Student: The target is the flagellar secretion chaperone FliS from Bacillota.

Target sequence: MDARGYQQYKQQSINSMTPGELLMLLYDELVKRSTLASIALEKQDWTTFEGALDRCIDIVNYLDETLDHKYPISHDLSRMYDYFTYELGRIKVGRNKKELERVRPMLADMRDAFRAAEKGGDASQEKQA

Starting antibody Fv: VH: QVQLQESGPGLVKPSETLSLTCTVSGFSIEFYVLHWVRQAPGKGLEWLGVILLRGSTDYNTPFTSRLTISVDTSKNQFSLKLSSVTAADTAVYYCARSYKKGLEHWGQGTLVTVSS VL: EIVLTQSPDFQSVTPKEKVTITCRASQSVLSYLHWYQQKPDQSPKLLIKHASTLLSGIPSRFSGSGSGTDFTLTINSLEAEDAATYYCQQGDNNSYTFGQGTKLEIK

In silico complex, binder last:
């Protein structure tokens, strides 16, 4: 998904969520909790590990639930959110470090893409070039 | 175990404010979408509104001028206030939590009768 | 607002027969359509989410299908315990609506 897609998603989210600052708060929390899960996995702290992943799944489900489906990009986002909740659920049960470290950068990439789009009012012109 | 429980007065006088509280357990309500739904005797389900993150709300259109939904995260509770009630507001009131836009968890419901 | 219209409003059915209930949306809800069962004096119970996904613990005789505007709930080989009122529901853009309900009775 390019910067235009992320900007369009932010606009779609306004009607189903609080302002774009809240969207960024959710993505920051998502990445933070996925990092906590990685740390807890290394320490074999299974209570913290499962709680952190459960919270990640809750956040992704909240983002998915508040999508406005009159916008076509919502389908691509919903499929991506389904992928994340499926993978995070499998990681929670299997306690698989390799799979967690594959998914965590994908979550961070989404956050960074939305952050870049928010910072640059003209960022879409740069990415089009 | 996820549980939701409605509480409040079962009888309200016309023109007064109907006030209900939903107490939740088994989850922290911060990142969940929470609903009020009602059902008049012998009638279908009627969605009233939802409360979202940081107390943001969306109400069913006929109720926008009379309905207030609020949350107290420290008590794991959210509340309904419906002002200027009439006999038409007599119903069983449910609180519920959604997941992927389906209401998977419901309270038991509480009957509120609006009568002189 | 998305209006959901169910058909029929009422149906009296012989045990072991197949039952079909339809739900039509006034505009596309894609696959984001859910089905509930409500027995007298009970809270509604979610049966099917996203048009066709059965919830855990729901008997396999229940199934759902459809997308866009036309959806179907099917009960293969009806049981006496299936006597209830059935509702469809959608929740697009944080605006939730229910169909008017379909009451099933056993002959």
């Amino acid at each position: 998904m390019d910067a235009r897609g992320y900007q369009q998603y932010k606009q779609q989210s306004i009607n189903s969520m609080t302002p774009g600052e809240l969207l960024m708060l959710l993505y920051d929390e998502l990445v933070k909790r996925s990092t906590l899960a990685s740390i807890a996995l290394e320490k074999q702290d299974w209570t913290t590990f499962e709680g952190a992943l459960d919270r990640c799944i809750d956040i992704v489900n909240y983002l998915d639930e508040t999508l406005d489906h009159k916008y076509p990009i919502s389908h691509d986002l919903s499929r991506m959110y389904d992928y994340f909740t499926y993978e995070l659920g499998r990681i929670k049960v299997g306690r698989n470090k390799k799979e967690l470290e594959r998914v965590r950068p994908m979550l961070a990439d989404m956050r960074d893409a939305f952050r870049a789009a928010e910072k640059g009012g003209d960022a879409s012109q740069e990415k089009q070039a | 175990q996820v549980q939701l429980q409605e509480s409040g007065p079962g009888l309200v006088k016309p023109s007064e404010t109907l006030s209900l509280t939903c107490t939740v357990s088994g989850f922290s309500i911060e990142f969940y979408v929470l609903h009020w739904v009602r059902q008049a005797p012998g009638k279908g389900l009627e969605w009233l509104g939802v409360i979202l993150l940081r107390g943001s709300t969306d109400y069913n259109t006929p109720f926008t001028s009379r309905l207030t939904i609020s949350v107290d995260t420290s008590k794991n509770q959210f509340s309904l206030k419906l002002s200027s009630v009439t006999a038409a507001d007599t119903a069983v009131y449910y609180c519920a939590r959604s997941y992927k836009k389906g209401l998977e968890h419901w309270g038991q419901g509480t009957l509120v009768t609006v009568s002189s | 607002e998305i209006v959901l219209t169910q058909s029929p409003d009422f149906q009296s059915v012989t045990p072991k027969e197949k039952v079909t209930i339809t739900c039509r949306a006034s505009q596309s809800v894609l696959s984001y359509l859910h089905w509930y069962q409500q027995k007298p004096d009970q809270s509604p119970k979610l049966l099917i989410k996203h048009a066709s996904t059965l919830l855990s613990g729901i008997p396999s005789r229940f199934s759902g299908s459809g997308s866009g505007t036309d959806f179907t709930l099917t009960i293969n080989s009806l049981e006496a315990e299936d006597a209830a009122t059935y509702y469809c529901q959608q929740g697009d853009n944080n605006s939730y609506t229910f169909g008017q309900g379909t009451k099933l009775e056993i002959k």

Tutor: Each effect rests on how a structure prediction scores the interface, so structures and outcomes alike are computed, not measured.

Student: Numbering each chain sequentially, with H: for heavy, L: for light and no prefix for the target, what does H:L52->I do?

Tutor: H:L52, in CDR-H2, rests against target Y62. The mutation is a predicted loss. The mutant has no reliable pose, so the cause is uncertain, but isoleucine branches closer to the backbone and may fit poorly beside that ring.

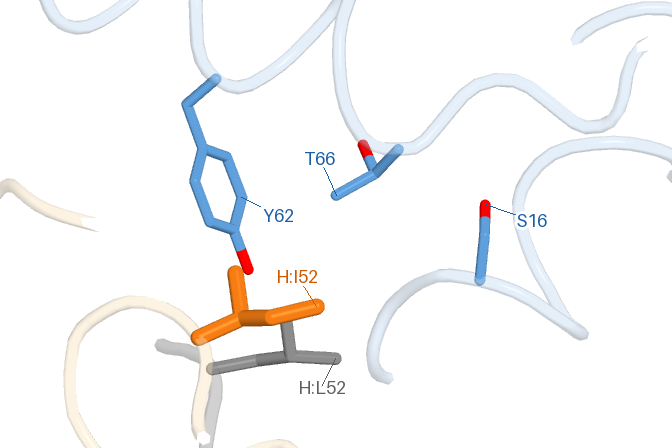
H:L52->I overlaid on the parent pose near target S16, Y62 and T66, with the old side chain gray, the new one orange and target residues blue. Only one of the repeated predictions is pictured each time, with dashes for its possible hydrogen bonds; the discussion ignores those that don't recur across predictions.

Student: What about its neighbor, H:L53->K?

Tutor: H:L53 lies against target L22, L26 and Y62, and its backbone hydrogen-bonds to Y62. Lysine is expected to hurt. Its placement is uncertain, but a charge probably suits this hydrophobic patch badly.

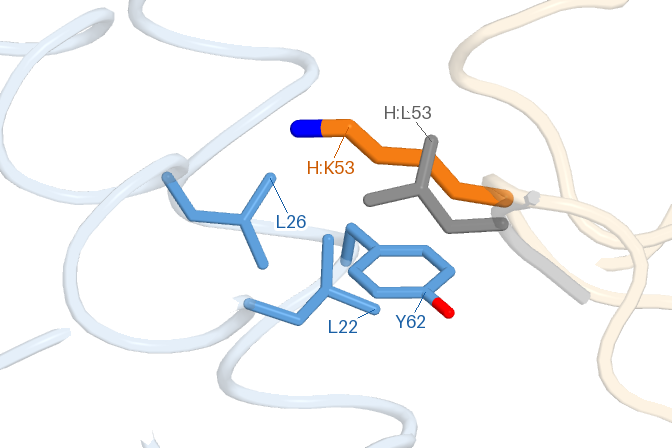
H:L53->K overlaid on the parent pose, with target L22, L26 and Y62.

Student: And H:S28->I + H:L53->F?

Tutor: H:S28, in CDR-H1, only grazes target R55, while H:L53 occupies that same patch. The calculation disfavors the pair and gives no dependable pose. Phenylalanine may be too bulky, though either mutation could be responsible.

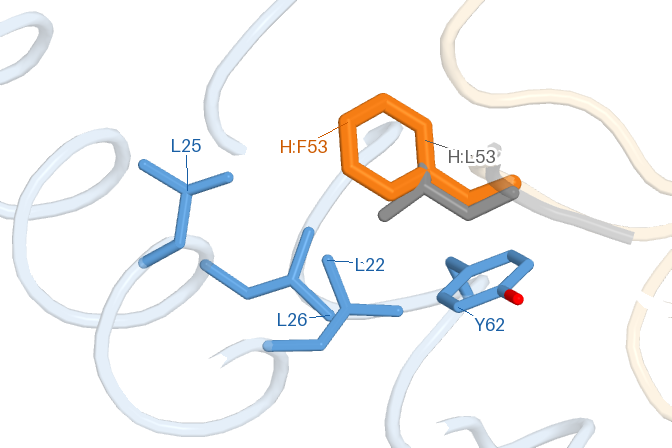
H:L53->F overlaid on the parent pose, with target L22, L25, L26 and Y62.

Student: How does H:S56->R + H:D58->T fare?

Tutor: Neither CDR-H2 residue has a steady target contact. This mutant is a predicted gain and becomes the parent sequence. H:R56 hydrogen-bonds to the backbone of target M17, while H:T58 makes no lasting contact. Elsewhere, H:F31 adds packing against target D58 and I59, although some contacts with E65, H69 and S78 go. Arginine's reach may explain the gain, but this pair alone cannot establish that.

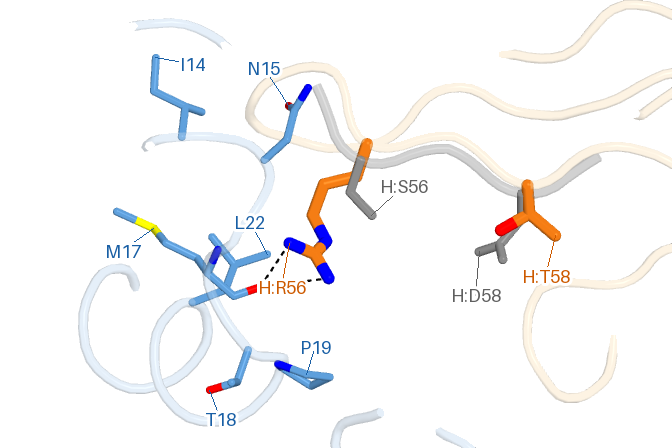
H:S56->R + H:D58->T, with target I14, N15, M17, T18, P19 and L22.

Student: What happens with H:F31->E?

Tutor: That CDR-H1 ring sits against target L26, R55, D58 and I59. The predicted loss is large, and no pose is trustworthy. Glutamate probably gives up broad nonpolar packing while bringing a negative charge near target D58.

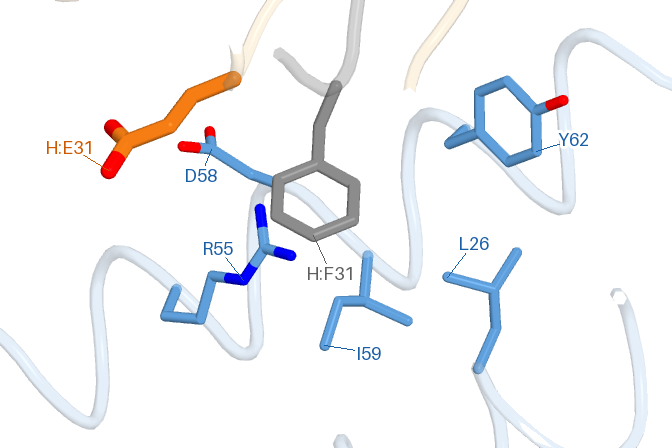
H:F31->E, with target L26, R55, D58, I59 and Y62.

Student: And H:L52->R?

Tutor: In the current parent sequence, H:L52 only brushes target Y62 and T66. Arginine is favored by the calculation and is kept. It packs against Y62, and H:K101 regains its packing with target E65. A long, flexible side chain may reach the ring more easily than leucine or isoleucine.

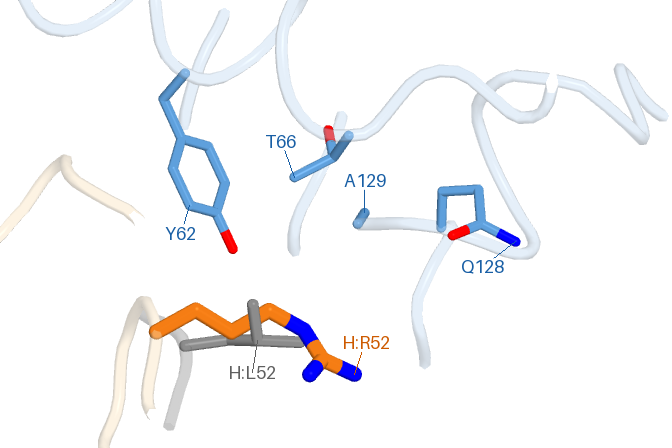
H:L52->R, with target Y62, T66, Q128 and A129.

Student: What does H:V33->D do?

Tutor: H:V33, in CDR-H1, leans on target E65. Aspartate is expected to hurt badly. There is no reliable pose to inspect, but repulsion between neighboring carboxylates is a likely cause.

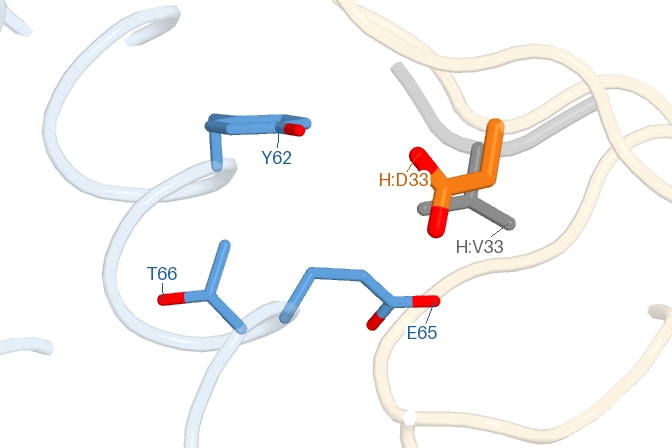
H:V33->D, with target Y62, E65 and T66.

Student: On the light chain, what about L:Y32->K?

Tutor: This CDR-L1 tyrosine both packs against and hydrogen-bonds to target H69. The mutant is far inferior by the score and cannot be placed confidently. Charged, flexible lysine may offer the histidine a poor packing surface.

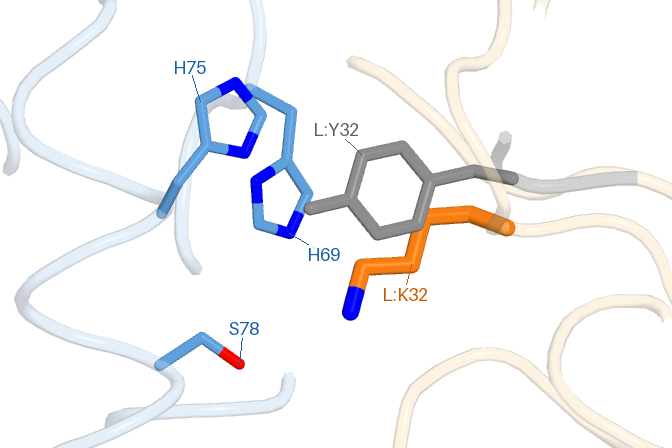
L:Y32->K, with target H69, H75 and S78.

Student: How about H:Y32->Q + H:Y99->R + L:Y32->L?

Tutor: H:Y32, in CDR-H1, packs against and hydrogen-bonds to target D58. H:Y99, in CDR-H3, rests on target N61, and L:Y32 meets H69 as before. Together the mutations give a large predicted gain, making this the parent sequence.

Each replacement keeps its partner: H:Q32 hydrogen-bonds to D58, H:R99 lies against N61, and L:L32 against H69. The pose shifts, so that H:K100 gains a hydrogen bond to target S78 and L:L30 settles against H69 and K70. L:D92 no longer sits near the like charge of target D68, while H:K101 loses packing with E65 and H69. Replacing the bulky rings may let the antibody seat better, but no single mutation can take the credit.

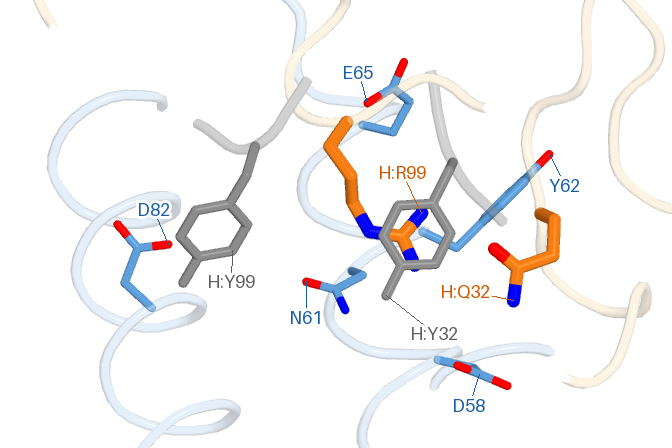
H:Y32->Q + H:Y99->R, with target D58, N61, Y62, E65 and D82.

Student: What comes of H:K100->R?

Tutor: This CDR-H3 lysine forms salt bridges with target D64 and D82, packs against D64, and hydrogen-bonds to S78 and, through its backbone, E65. The calculation disfavors arginine. Both salt bridges survive, but the pose shifts and the S78 bond goes, as does L:L30's packing with target K70. H:S28 gains a hydrogen bond to target R55. The larger charged group may disturb the fit.

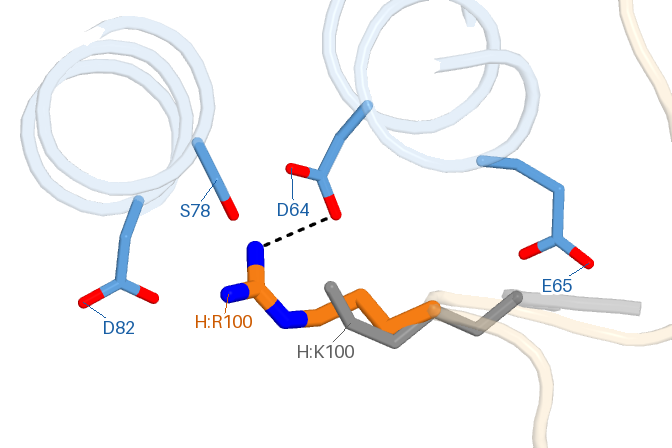
H:K100->R, with target D64, E65, S78 and D82.

Student: And H:R54->A + H:K100->R?

Tutor: H:R54, in CDR-H2, skims target I14, M17, L22 and L25, while H:K100 bridges the two aspartates. This pair is inferior by the score. H:A54 makes only glancing contacts, and H:R56 gains contacts with target M17 and L22. Here H:R100 keeps the S78 bond along with the salt bridges, so that bond cannot explain both losses. The shifted pose and missing K70 contact recur and may matter more.

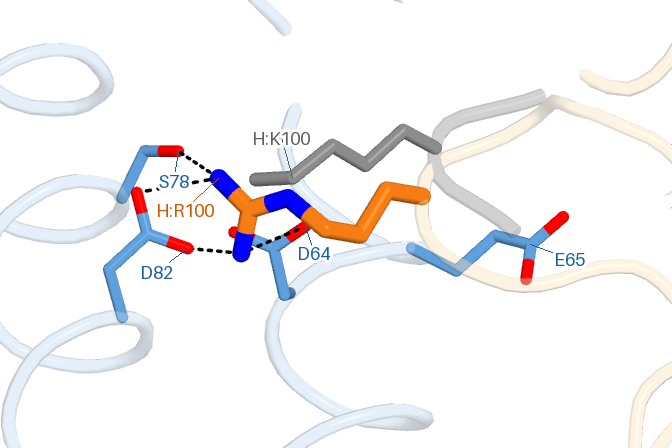
H:K100->R in the double mutant, with target D64, E65, S78 and D82.

Student: What about L:G91->S?

Tutor: This CDR-L3 glycine has no stable contact with the target. The score is essentially unchanged, and the parent sequence stays. Serine also finds no partner, which probably explains the indifference.

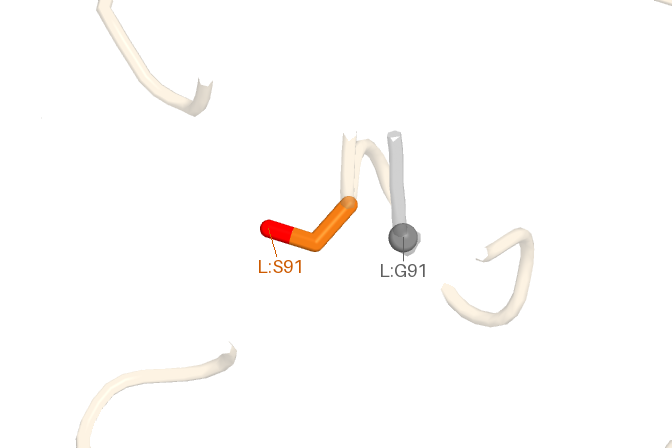
L:G91->S, with no target residue close enough to draw.

Student: How does H:E30->Q + H:R52->W + H:Y59->L do?

Tutor: H:E30, in CDR-H1, forms a salt bridge with target R55. In CDR-H2, H:R52 rests on Y62 and H:Y59 grazes Q11. The combination is expected to hurt. Tryptophan spreads across target M17, Y62 and E65, but H:Q30 loses the salt bridge and H:L59 has no steady partner. The H:K100 bond to S78 and L:L30 packing with K70 disappear, and L:D92 again approaches D68. Poorer electrostatics may outweigh the added packing, though the mutations' effects cannot be separated.

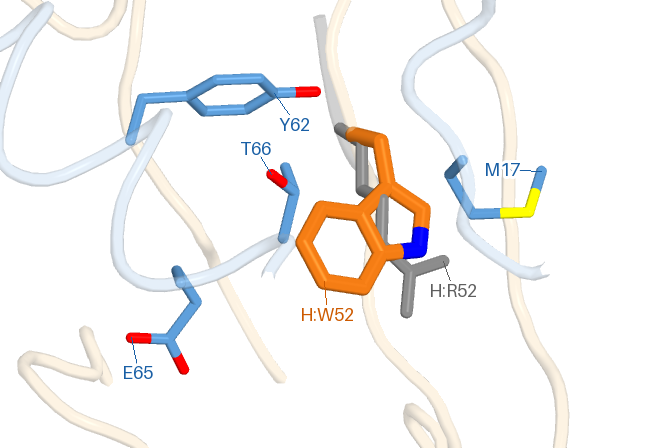
H:R52->W, with target M17, Y62, E65 and T66.

Student: And H:T58->D, which restores the starting residue?

Tutor: H:T58 has no regular target partner. The calculation rates the mutant about the same, so threonine stays. Aspartate makes no steady contact either, which suggests that H:S56->R supplies the earlier pair's gain, although the surrounding sequence now differs.

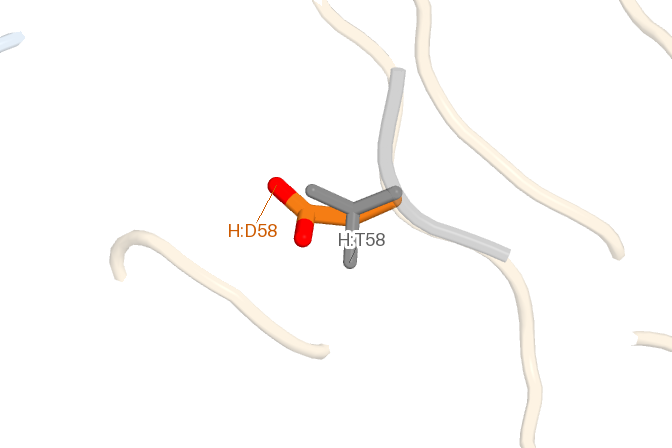
H:T58->D, with no target residue close enough to draw.

Student: What does H:K100->H do?

Tutor: The lysine links target D64, D82 and S78, with its backbone bonded to E65. Histidine brings a predicted loss. It hydrogen-bonds to D64 and keeps the backbone bond, but both salt bridges vanish, the pose shifts and L:L30 leaves K70. Histidine is shorter and mostly neutral, so it probably cannot serve both aspartates.

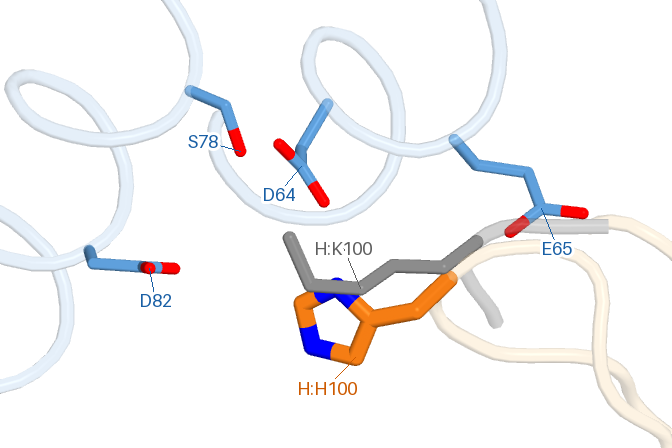
H:K100->H, with target D64, E65, S78 and D82.

Student: Which design ranks highest overall?

Tutor: The one carrying H:Y32->Q + H:L52->R + H:S56->R + H:D58->T + H:Y99->R + L:Y32->L. It is far superior to the start by the score, and its interface is confidently predicted.

Its sequence: VH: QVQLQESGPGLVKPSETLSLTCTVSGFSIEFQVLHWVRQAPGKGLEWLGVIRLRGRTTYNTPFTSRLTISVDTSKNQFSLKLSSVTAADTAVYYCARSRKKGLEHWGQGTLVTVSS VL: EIVLTQSPDFQSVTPKEKVTITCRASQSVLSLLHWYQQKPDQSPKLLIKHASTLLSGIPSRFSGSGSGTDFTLTINSLEAEDAATYYCQQGDNNSYTFGQGTKLEIK

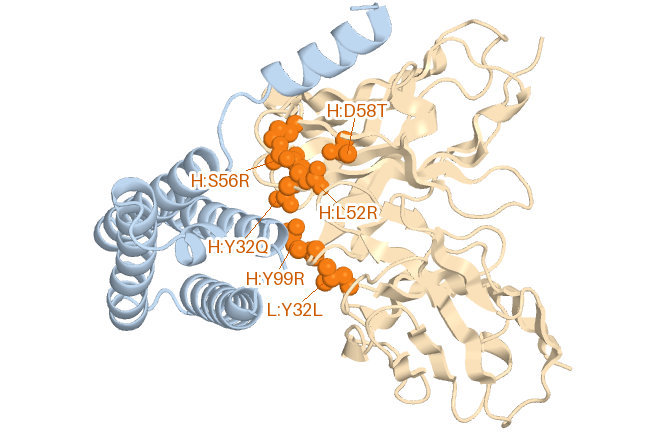
The whole final complex, with the target pale blue, the binder pale orange and side chains that differ from the start as orange spheres.

Student: So what does FliS want from a binder?

Tutor: The predictions favor nonpolar side chains at H:F31, H:V33 and H:L53, covering the target surface around L26, I59 and Y62. Charges at these positions are disfavored, especially the acids tried at H:31 and H:33. Target H69 likewise appears to prefer an uncharged packing partner at L:32, such as leucine, with L:L30 alongside.

Around that core, the calculation favors lysine at H:100 for target D64 and D82, over both arginine and histidine. It also favors long arginines at H:52, against Y62, and probably H:56, which ends up against N15. The modelled polar contacts include H:E30 with R55, H:Q32 with D58 and H:S98 with E65, while H:R99 covers N61. The three tyrosine replacements are supported only as a set, and H:58 and L:91 appear indifferent to the small substitutions tried.